# Mutating a minibinder against a soluble adenylyl cyclase-like protein

The surface this binder covered was largely helical, with a strip of hydrophobic side chains bordered by lysines and arginines. It belongs to a soluble adenylyl cyclase-like protein from Sphingobacteriaceae, of which this sequence may be a single domain.

Target: MNQTFTKQVIAYLTNRKRELEETILHIDNTIAFLSASSIKPLSASLSSDNEVQQVRDDKRKTKAKLKQENTFSSKFKLDKKIAYVLTKIGNGFKDDIVAELHALQPELDIHKLEKFIAVRLSYLLKIGAIQGRKILRRYEYSLFE

Starting binder, 70 residues: SEELRREAERMLKAAFRAVFSDMAEFLSEEDLDEYVELMKSMTLEEFRELFSQFDGEEYEIFYNLFRLLN

The predicted pose of the binder on its target:
């Protein structure tokens, strides 16, 4: 059992919850004040955003495909590291990608790296940044050509 | 409620930070926003597949947060 992990998360979330309760109280007081006064410069935010759909929620680079990467640097963002590995091996399962990255950065905890890569690959596949072919219960990943 | 959803999202970011604390260079605020959206878009089966490799305590925390968001 990793009690330290659980205690760290609980402590952080408890403190964060307290901070949010204070923020909610401030927001409630502000709403009450504005409702009583009927003073609100509302038009400044509404009139400037008549094309909300183009700006809303889609902050990710939807369909921005990972580009081939022929060189490796330990300072690369994770996506560039994954792109390097997929350029090198062509295609691979999660475990293949983890093994390659761990060989390049053996100082990293391989079990944490595996979890991190799993989450990132799932995201990249979901947004269409990489390809995946499901074989049984696993995905084989590759870059787009 | 919108406030509860926002807090669940912050809790999820905190859970990711705690699990990956020694890999902070891989975990920008933008990455955390992306992972929140991933969690909100998953089916339960997709969640189980992705998180089955986490140990039991980590899995339970992510599962509870997944349920709060979905």
């Amino acid at each position: 059992m990793n009690q330290t992990f659980t205690k760290q998360v609980i402590a952080y979330l408890t403190n964060r919850k307290r901070e949010l309760e204070e923020t909610i109280l401030h927001i409630d007081n502000t709403i009450a004040f504005l409702s009583a006064s009927s003073i609100k410069p509302l038009s400044a935010s509404l009139s400037s955003d008549n094309e909300v759909q183009q700006v809303r929620d889609d902050k990710r680079k939807t369909k921005a495909k990972l580009k081939q990467e022929n060189t490796f640097s330990s300072k690369f963002k994770l996506d560039k590291k994954i792109a390097y590995v997929l350029t090198k091996i062509g295609n691979g399962f999660k475990d293949d990608i983890v093994a390659e990255l761990h060989a390049l950065q053996p100082e990293l905890d391989i079990h944490k790296l595996e979890k991190f890569i799993a989450v990132r690959l799932s995201y990249l596949l979901k947004i269409g940044a990489i390809q995946g072919r499901k074989i049984l219960r696993r995905y084989e990943y590759s870059l787009f050509e | 409620s919108e406030e509860l959803r926002r807090e669940a999202e912050r809790m999820l970011k905190a859970a990711f930070r705690a699990v990956f604390s020694d890999m902070a260079e891989f975990l920008s605020e933008e990455d955390l926003d992306e992972y929140v959206e991933l969690m909100k878009s998953m089916t339960l089966e997709e969640f189980r597949e992705l998180f089955s490799q986490f140990d039991g305590e980590e899995y339970e925390i992510f599962y509870n947060l997944f349920r709060l968001l979905n």

All structures and binding effects here came from computation, not experiment. Each design was built on, and compared with, the best so far, called the template. Mutated residues are always the binder's, and the partners they touch are the target's.

## Phe20Pro

Phe20, in the binder's first helix, rested against target Lys115 and Phe116. Proline was predicted to be strongly deleterious, and no reliable complex emerged. It probably both removed aromatic packing and disturbed the helix.

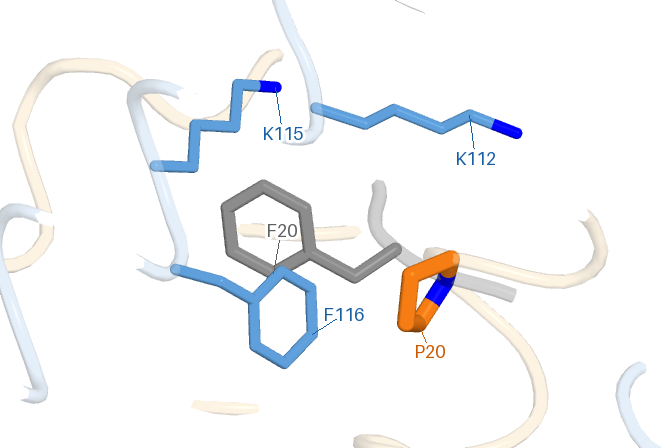
Phe20Pro beside target Lys112, Lys115 and Phe116, with the old side chain gray, the new one orange and target residues blue. Here and below, any dashes link polar atoms that lie close in one sampled model; the discussion ignores those that don't recur across predictions.

## Phe20Met, Glu34Pro and Glu46Asn

Alongside Phe20, this design changed Glu34 in helix 2, which contacted target Arg60, Arg120 and Tyr123, and Glu46 in helix 3, which paired with Lys126. The prediction was severely deleterious, with no trustworthy placement. Lost salt bridges, a helical proline or the missing ring could each have contributed.

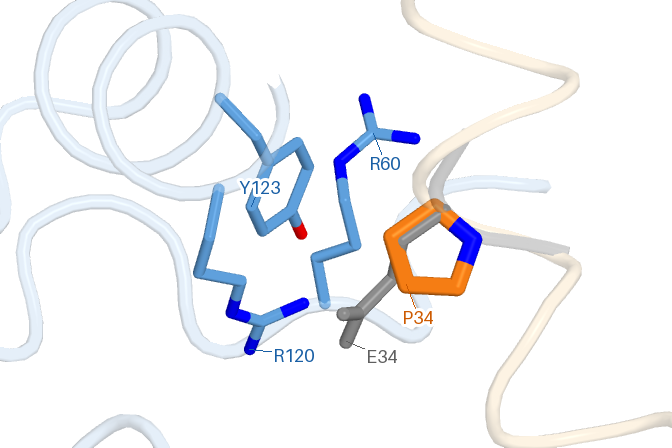
Glu34Pro, overlaid on the template's pose, near target Arg60, Arg120 and Tyr123.

## Glu7Arg and Met23Trp

Glu7 had no steady partner, while loop residue Met23 nestled among target Leu108, Lys112, Leu113 and Phe116. Together the mutations were predicted to be highly deleterious. The binder's position became uncertain, perhaps because tryptophan was too bulky or arginine unwelcome on a basic surface.

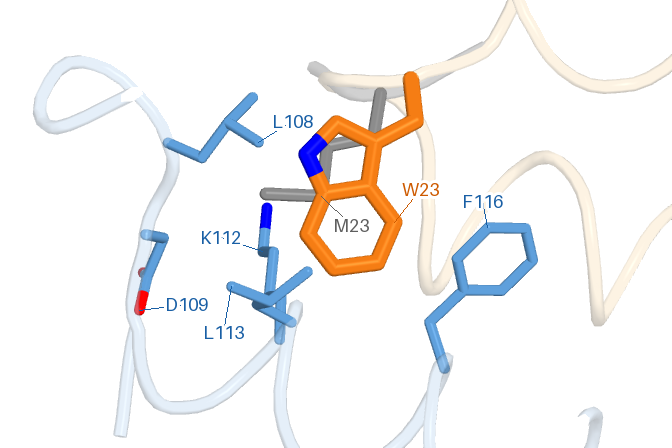
Met23Trp with target Leu108, Asp109, Lys112, Leu113 and Phe116.

## Glu57Gln

Glu57, in helix 4, only grazed target Phe5. Removing its charge was predicted to be beneficial, and this design became the template. The binder shifted, and Gln57 lay against target Phe33. A neutral amide may sit more comfortably beside hydrophobic groups, though the shift blurred the cause.

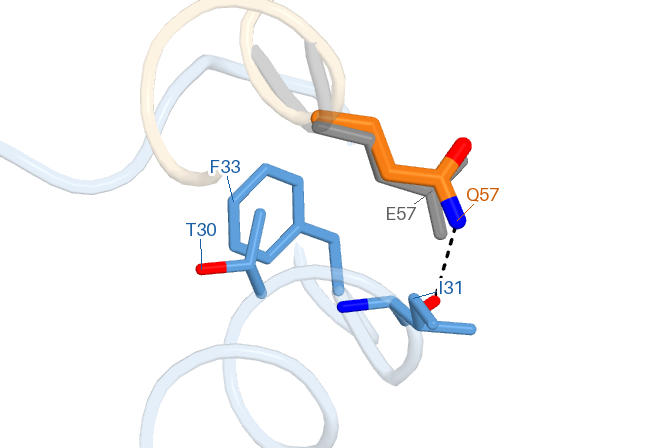
Glu57Gln near target Thr30, Ile31 and Phe33, with the old binder overlaid on the new pose.

## Glu3Arg, Arg5Tyr and Glu34Asp

Glu3 and Arg5 made no lasting contact; Glu34 paired with target Arg120 and leaned on Tyr123. The set was predicted to be neutral and was not kept. In a shifted pose, Asp34 held both partners and added Lys61, suggesting that a shorter acid could serve. The other new residues stayed clear.

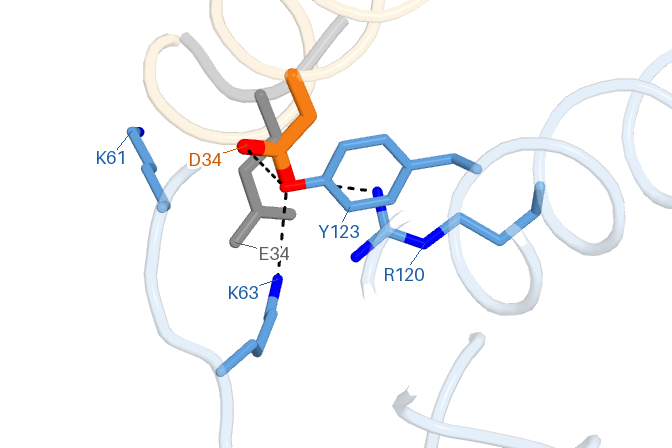
Glu34Asp with target Lys61, Lys63, Arg120 and Tyr123.

## Arg5Lys and Gln53Phe

Arg5 had no regular partner, and loop residue Gln53 hydrogen-bonded to target Lys94. This pair was predicted to be beneficial and entered the template. The binder moved, placing Phe53 against target Glu114, Lys115 and Ala118, while binder Tyr35 gained Tyr123. As Lys5 stayed off the interface, nonpolar packing at 53 was the likelier cause, though it was not tested alone.

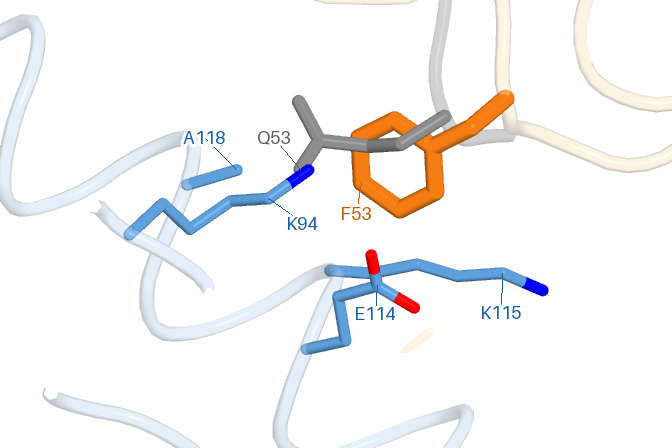
Gln53Phe with target Lys94, Glu114, Lys115 and Ala118.

## Ala15Arg, Phe16Leu and Tyr35Glu

Ala15 lacked a steady contact, Phe16 touched target Val119, and Tyr35 covered Val119, Arg120 and Tyr123. The combination was predicted to be strongly deleterious and yielded no dependable pose. Removing both rings around Val119, and putting a charge there, may have spoiled a hydrophobic patch.

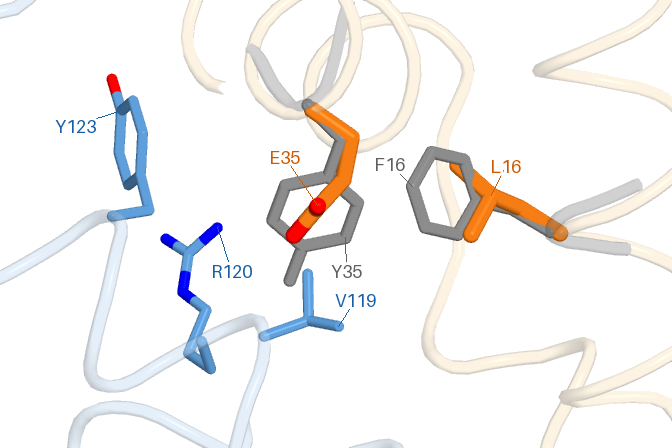
Tyr35Glu and Phe16Leu, overlaid on the template's pose, near target Val119, Arg120 and Tyr123.

## Met23Phe

Met23 sat against target Lys112, Leu113 and Phe116. Phenylalanine was predicted to be deleterious. It kept those partners and reached Leu108, but binder Tyr35 lost Tyr123. As with tryptophan, a rigid ring may have fitted less well than flexible methionine.

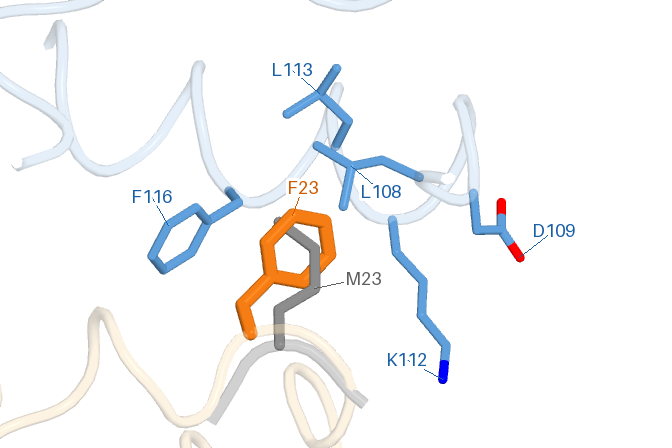
Met23Phe with target Leu108, Asp109, Lys112, Leu113 and Phe116.

## Val19Ala, Tyr35Phe and Phe53Lys

Val19 brushed target Lys112 and Lys115, Tyr35 hydrogen-bonded to Arg120, and Phe53 lay on Glu114, Lys115 and Ala118. A deleterious effect was predicted. In the altered pose, Ala19 only skimmed Lys112, and Phe35 still packed but lacked the hydrogen bond. Lys53 paired with Glu114 yet approached Lys94, a possible source of repulsion.

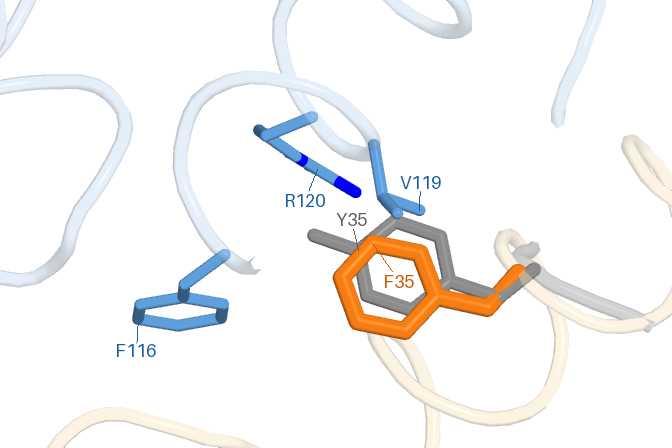
Tyr35Phe near target Phe116, Val119 and Arg120, with the old binder overlaid on the new pose.

## Phe16Tyr, Phe53Tyr and Leu68Tyr

Phe16 touched target Val119, Phe53 occupied the Ala118 patch, and Leu68 had no steady partner. The tyrosines were predicted to be highly deleterious. Tyr16 nearly left Val119, Tyr53 hydrogen-bonded to Lys94, and Tyr68 stayed clear. The added hydroxyls may have displaced the binder, whose Asp22 lost its salt bridge to Lys112.

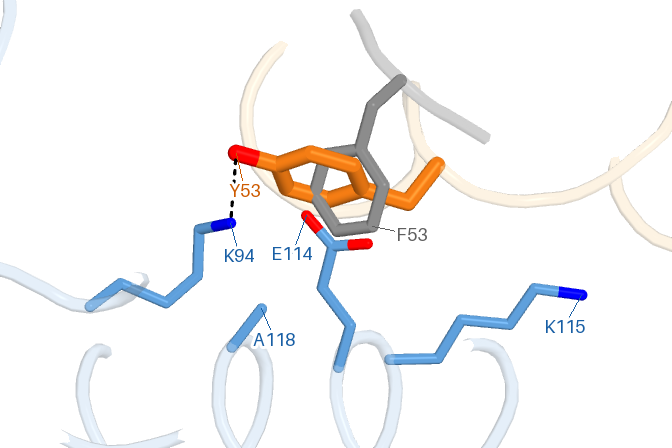
Phe53Tyr with target Lys94, Glu114, Lys115 and Ala118.

## Ala18Ile, Phe26Asp and Phe53Met

Ala18 had no stable contact in this template, loop residue Phe26 touched target Phe116, and Phe53 retained its patch. The three mutations were predicted to be beneficial and were carried forward. The pose changed: Ile18 reached target Phe5 and Val9, and Met53 kept the phenylalanine's partners. Asp26 came away, while binder Glu25 engaged Lys77 and the Leu78 backbone. Either the added hydrophobic packing or the new polar contacts could explain the gain.

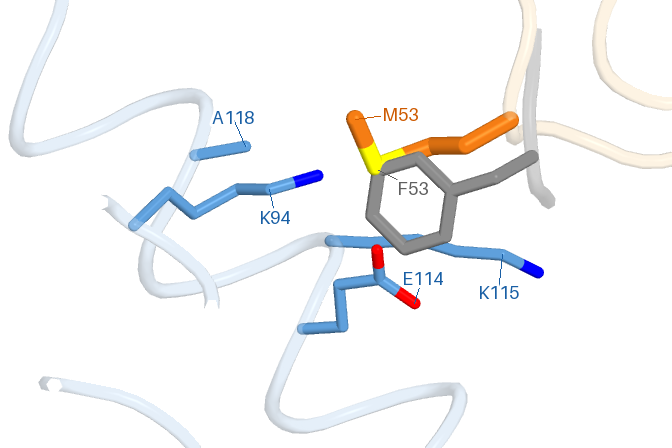
Phe53Met with target Lys94, Glu114, Lys115 and Ala118.

## Val19Ile and Glu34Asp

Val19 now touched target Phe5, and Glu34 bridged Lys61 and Arg120. These conservative mutations were predicted to be neutral, so the template stood. Ile19 only grazed Lys112, while Asp34 gave up Lys61 but hydrogen-bonded to Tyr123, perhaps an even trade.

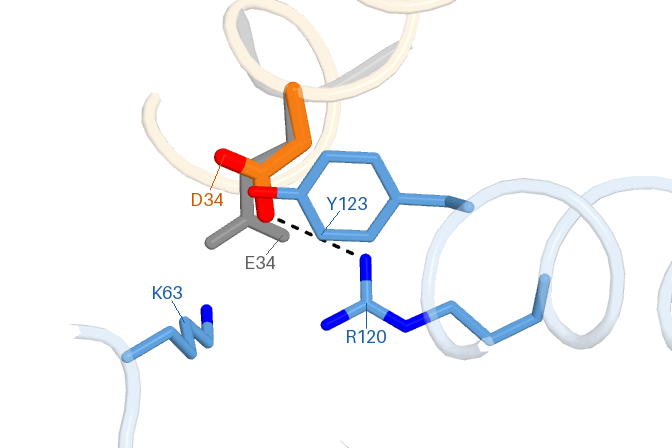
Glu34Asp near target Lys63, Arg120 and Tyr123, with the old binder overlaid on the new pose.

## Leu38Ala, Met53Ile and Glu58Pro

Leu38 lay on target Ser122 and Tyr123, Met53 on the Ala118 patch, and Glu58 touched Phe5 and paired with Lys115. This design was predicted to be severely deleterious, leaving no credible complex. Reduced packing, branching at 53 and a proline in helix 4 were all plausible causes.

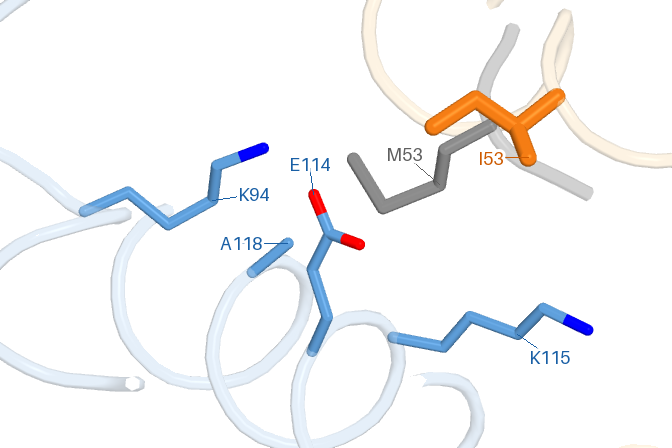
Met53Ile, overlaid on the template's pose, near target Lys94, Glu114, Lys115 and Ala118.

## Ser28Asp, Asp31Ser and Glu34Asp

Ser28 skimmed target Lys77, Asp31 formed a salt bridge with it, and Glu34 held Lys61 and Arg120. Rearranging these acids was predicted to be deleterious. Asp28 took over Lys77, which binder Glu25 also lost; Ser31 hardly touched Arg120, and Asp34 released Lys61. The new pairing apparently did not replace the old network.

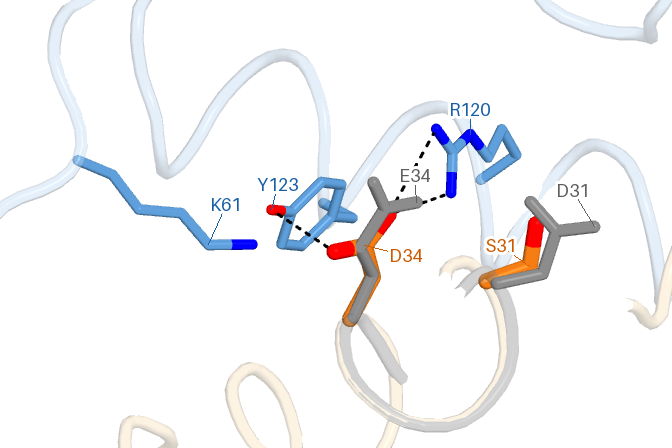
Glu34Asp and Asp31Ser near target Lys61, Arg120 and Tyr123, with the old binder overlaid on the new pose.

## Leu27Phe, Glu49Ile and Met53Asn

Leu27 rested on target Phe116, Glu49 had no steady partner, and Met53 covered Glu114, Lys115 and Ala118. The predicted effect was strongly deleterious. The binder relocated, with Phe27 just reaching Val119, Ile49 meeting Leu108 and Asn53 hydrogen-bonding to Leu78 and Asp79. These contacts seemingly could not compensate for binder Met23 leaving Lys112 and Phe116.

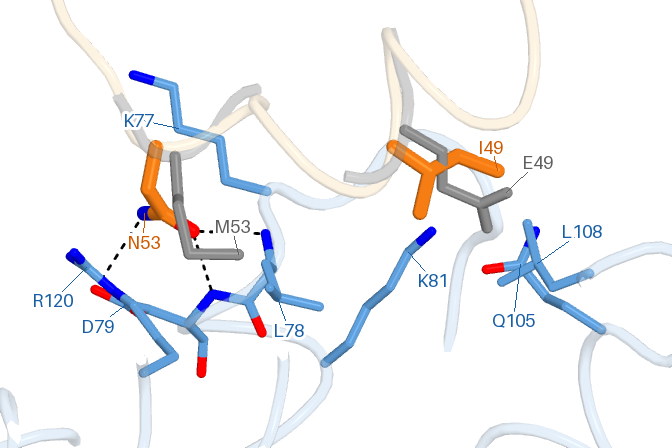
Met53Asn and Glu49Ile near target Leu78, Asp79, Leu108 and Arg120, with the old binder overlaid on the new pose.

## Ala14Glu, Val19Ile and Ser28Asp

Ala14 touched target Tyr12, Val19 touched Phe5, and Ser28 lay at the edge of Lys77. The mutations were predicted to be neutral and were left behind. Glu14 and Ile19 kept the same partners. Asp28 paired with Lys77 as binder Glu25 let go, so a salt bridge was probably just exchanged.

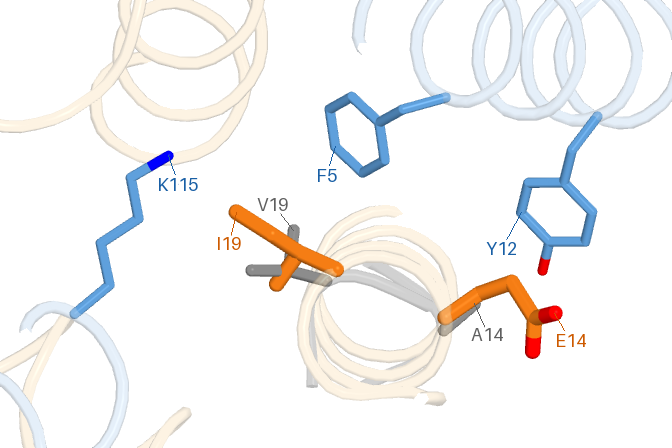
Ala14Glu and Val19Ile with target Phe5, Tyr12 and Lys115.

## Asp31Phe, Leu38Val and Leu50Glu

Asp31 paired with target Lys77, Leu38 met Ser122 and Tyr123, and Leu50, in helix 3, covered Ala118, Val119 and Ser122. A large deleterious effect was predicted. The binder resettled with Phe31 on Lys115, Ala118 and Val119, and both Val38 and Glu50 on Phe116. A charge at the nonpolar Leu50 site may have helped drive this move.

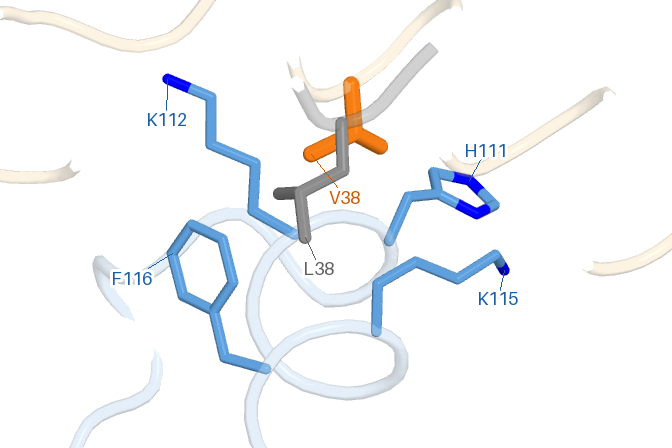
Leu38Val near target His111, Lys112, Lys115 and Phe116, with the old binder overlaid on the new pose.

## Glu34Asp

Glu34 reached target Lys61, Arg120 and Tyr123. On its own, aspartate was predicted to be neutral and was not adopted. It lost Lys61, kept Arg120 and hydrogen-bonded to Tyr123, suggesting that side-chain length mattered little here.

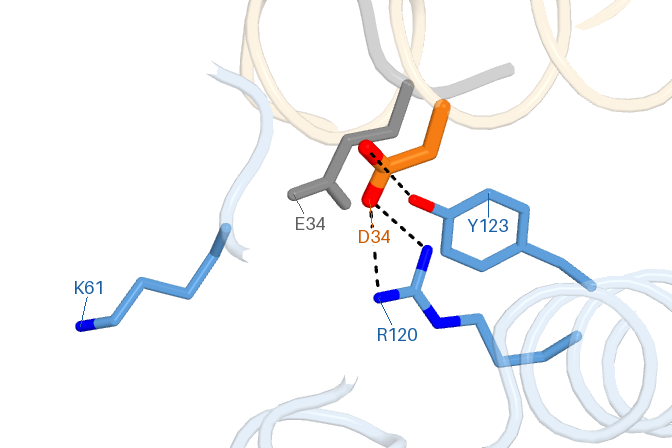
Glu34Asp with target Lys61, Arg120 and Tyr123.

## Arg10Ala, Met23Ala and Met53Lys

Arg10 sat near the like-charged target Arg16, Met23 touched Lys112, Leu113 and Phe116, and Met53 occupied the Ala118 patch. The trio was predicted to be highly deleterious. Ala10 left the interface, Ala23 no longer reached Leu113, and Lys53 faced Lys94. Lost packing and new repulsion probably outweighed any relief at position 10.

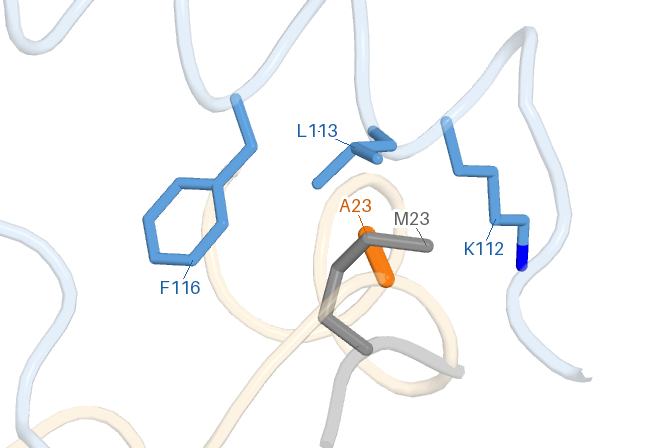
Met23Ala near target Lys112, Leu113 and Phe116, with the old binder overlaid on the new pose.

## The final design

The best design was the template formed by Ala18Ile, Phe26Asp and Phe53Met. Relative to the start, it carried Arg5Lys, Ala18Ile, Phe26Asp, Gln53Met and Glu57Gln. It was predicted to be far better, with a confidently modelled interface in which Gln57 now touched target Thr6.

Final binder: SEELKREAERMLKAAFRIVFSDMAEDLSEEDLDEYVELMKSMTLEEFRELFSMFDGQEYEIFYNLFRLLN

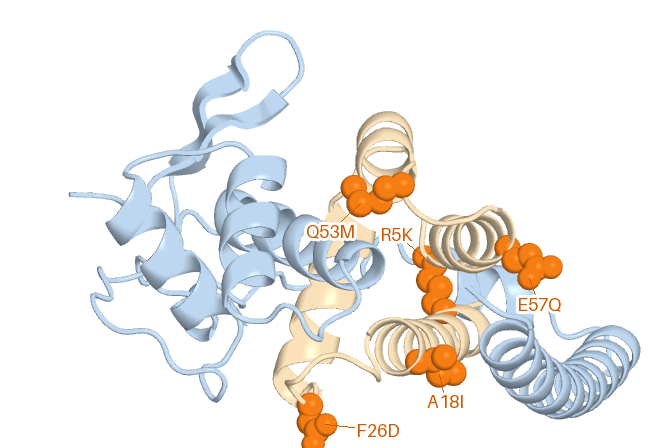
The final complex, with the target pale blue, the binder pale orange and side chains that differ from the start as orange spheres.

## What this target wants

The predictions favored hydrophobic cover along the target helix from Lys112 to Tyr123. Binder Phe20, Met23 and Leu27 gathered around Phe116, while Tyr35, Leu38, Leu50 and Phe54 covered the Val119 region. Methionine was preferred at 23, and methionine or phenylalanine at 53. Binder Ile18 and Ile61 extended the packing to the target's first helix, where neutral Gln57 was favored over glutamate.

Around the rim, the favored design met basic residues with acids: binder Asp22 at Lys112, Glu25 and Asp31 at Lys77, Glu58 at Lys115, and Glu34 at Arg120, where aspartate served equally.

The predictions disfavored helical prolines, rings or alanine at 23, charges at 35 and 50, and lysine, asparagine, tyrosine or isoleucine at 53. Only Phe20Pro and Met23Phe were deleterious in isolation, so the other warnings remain inferences from combined mutations.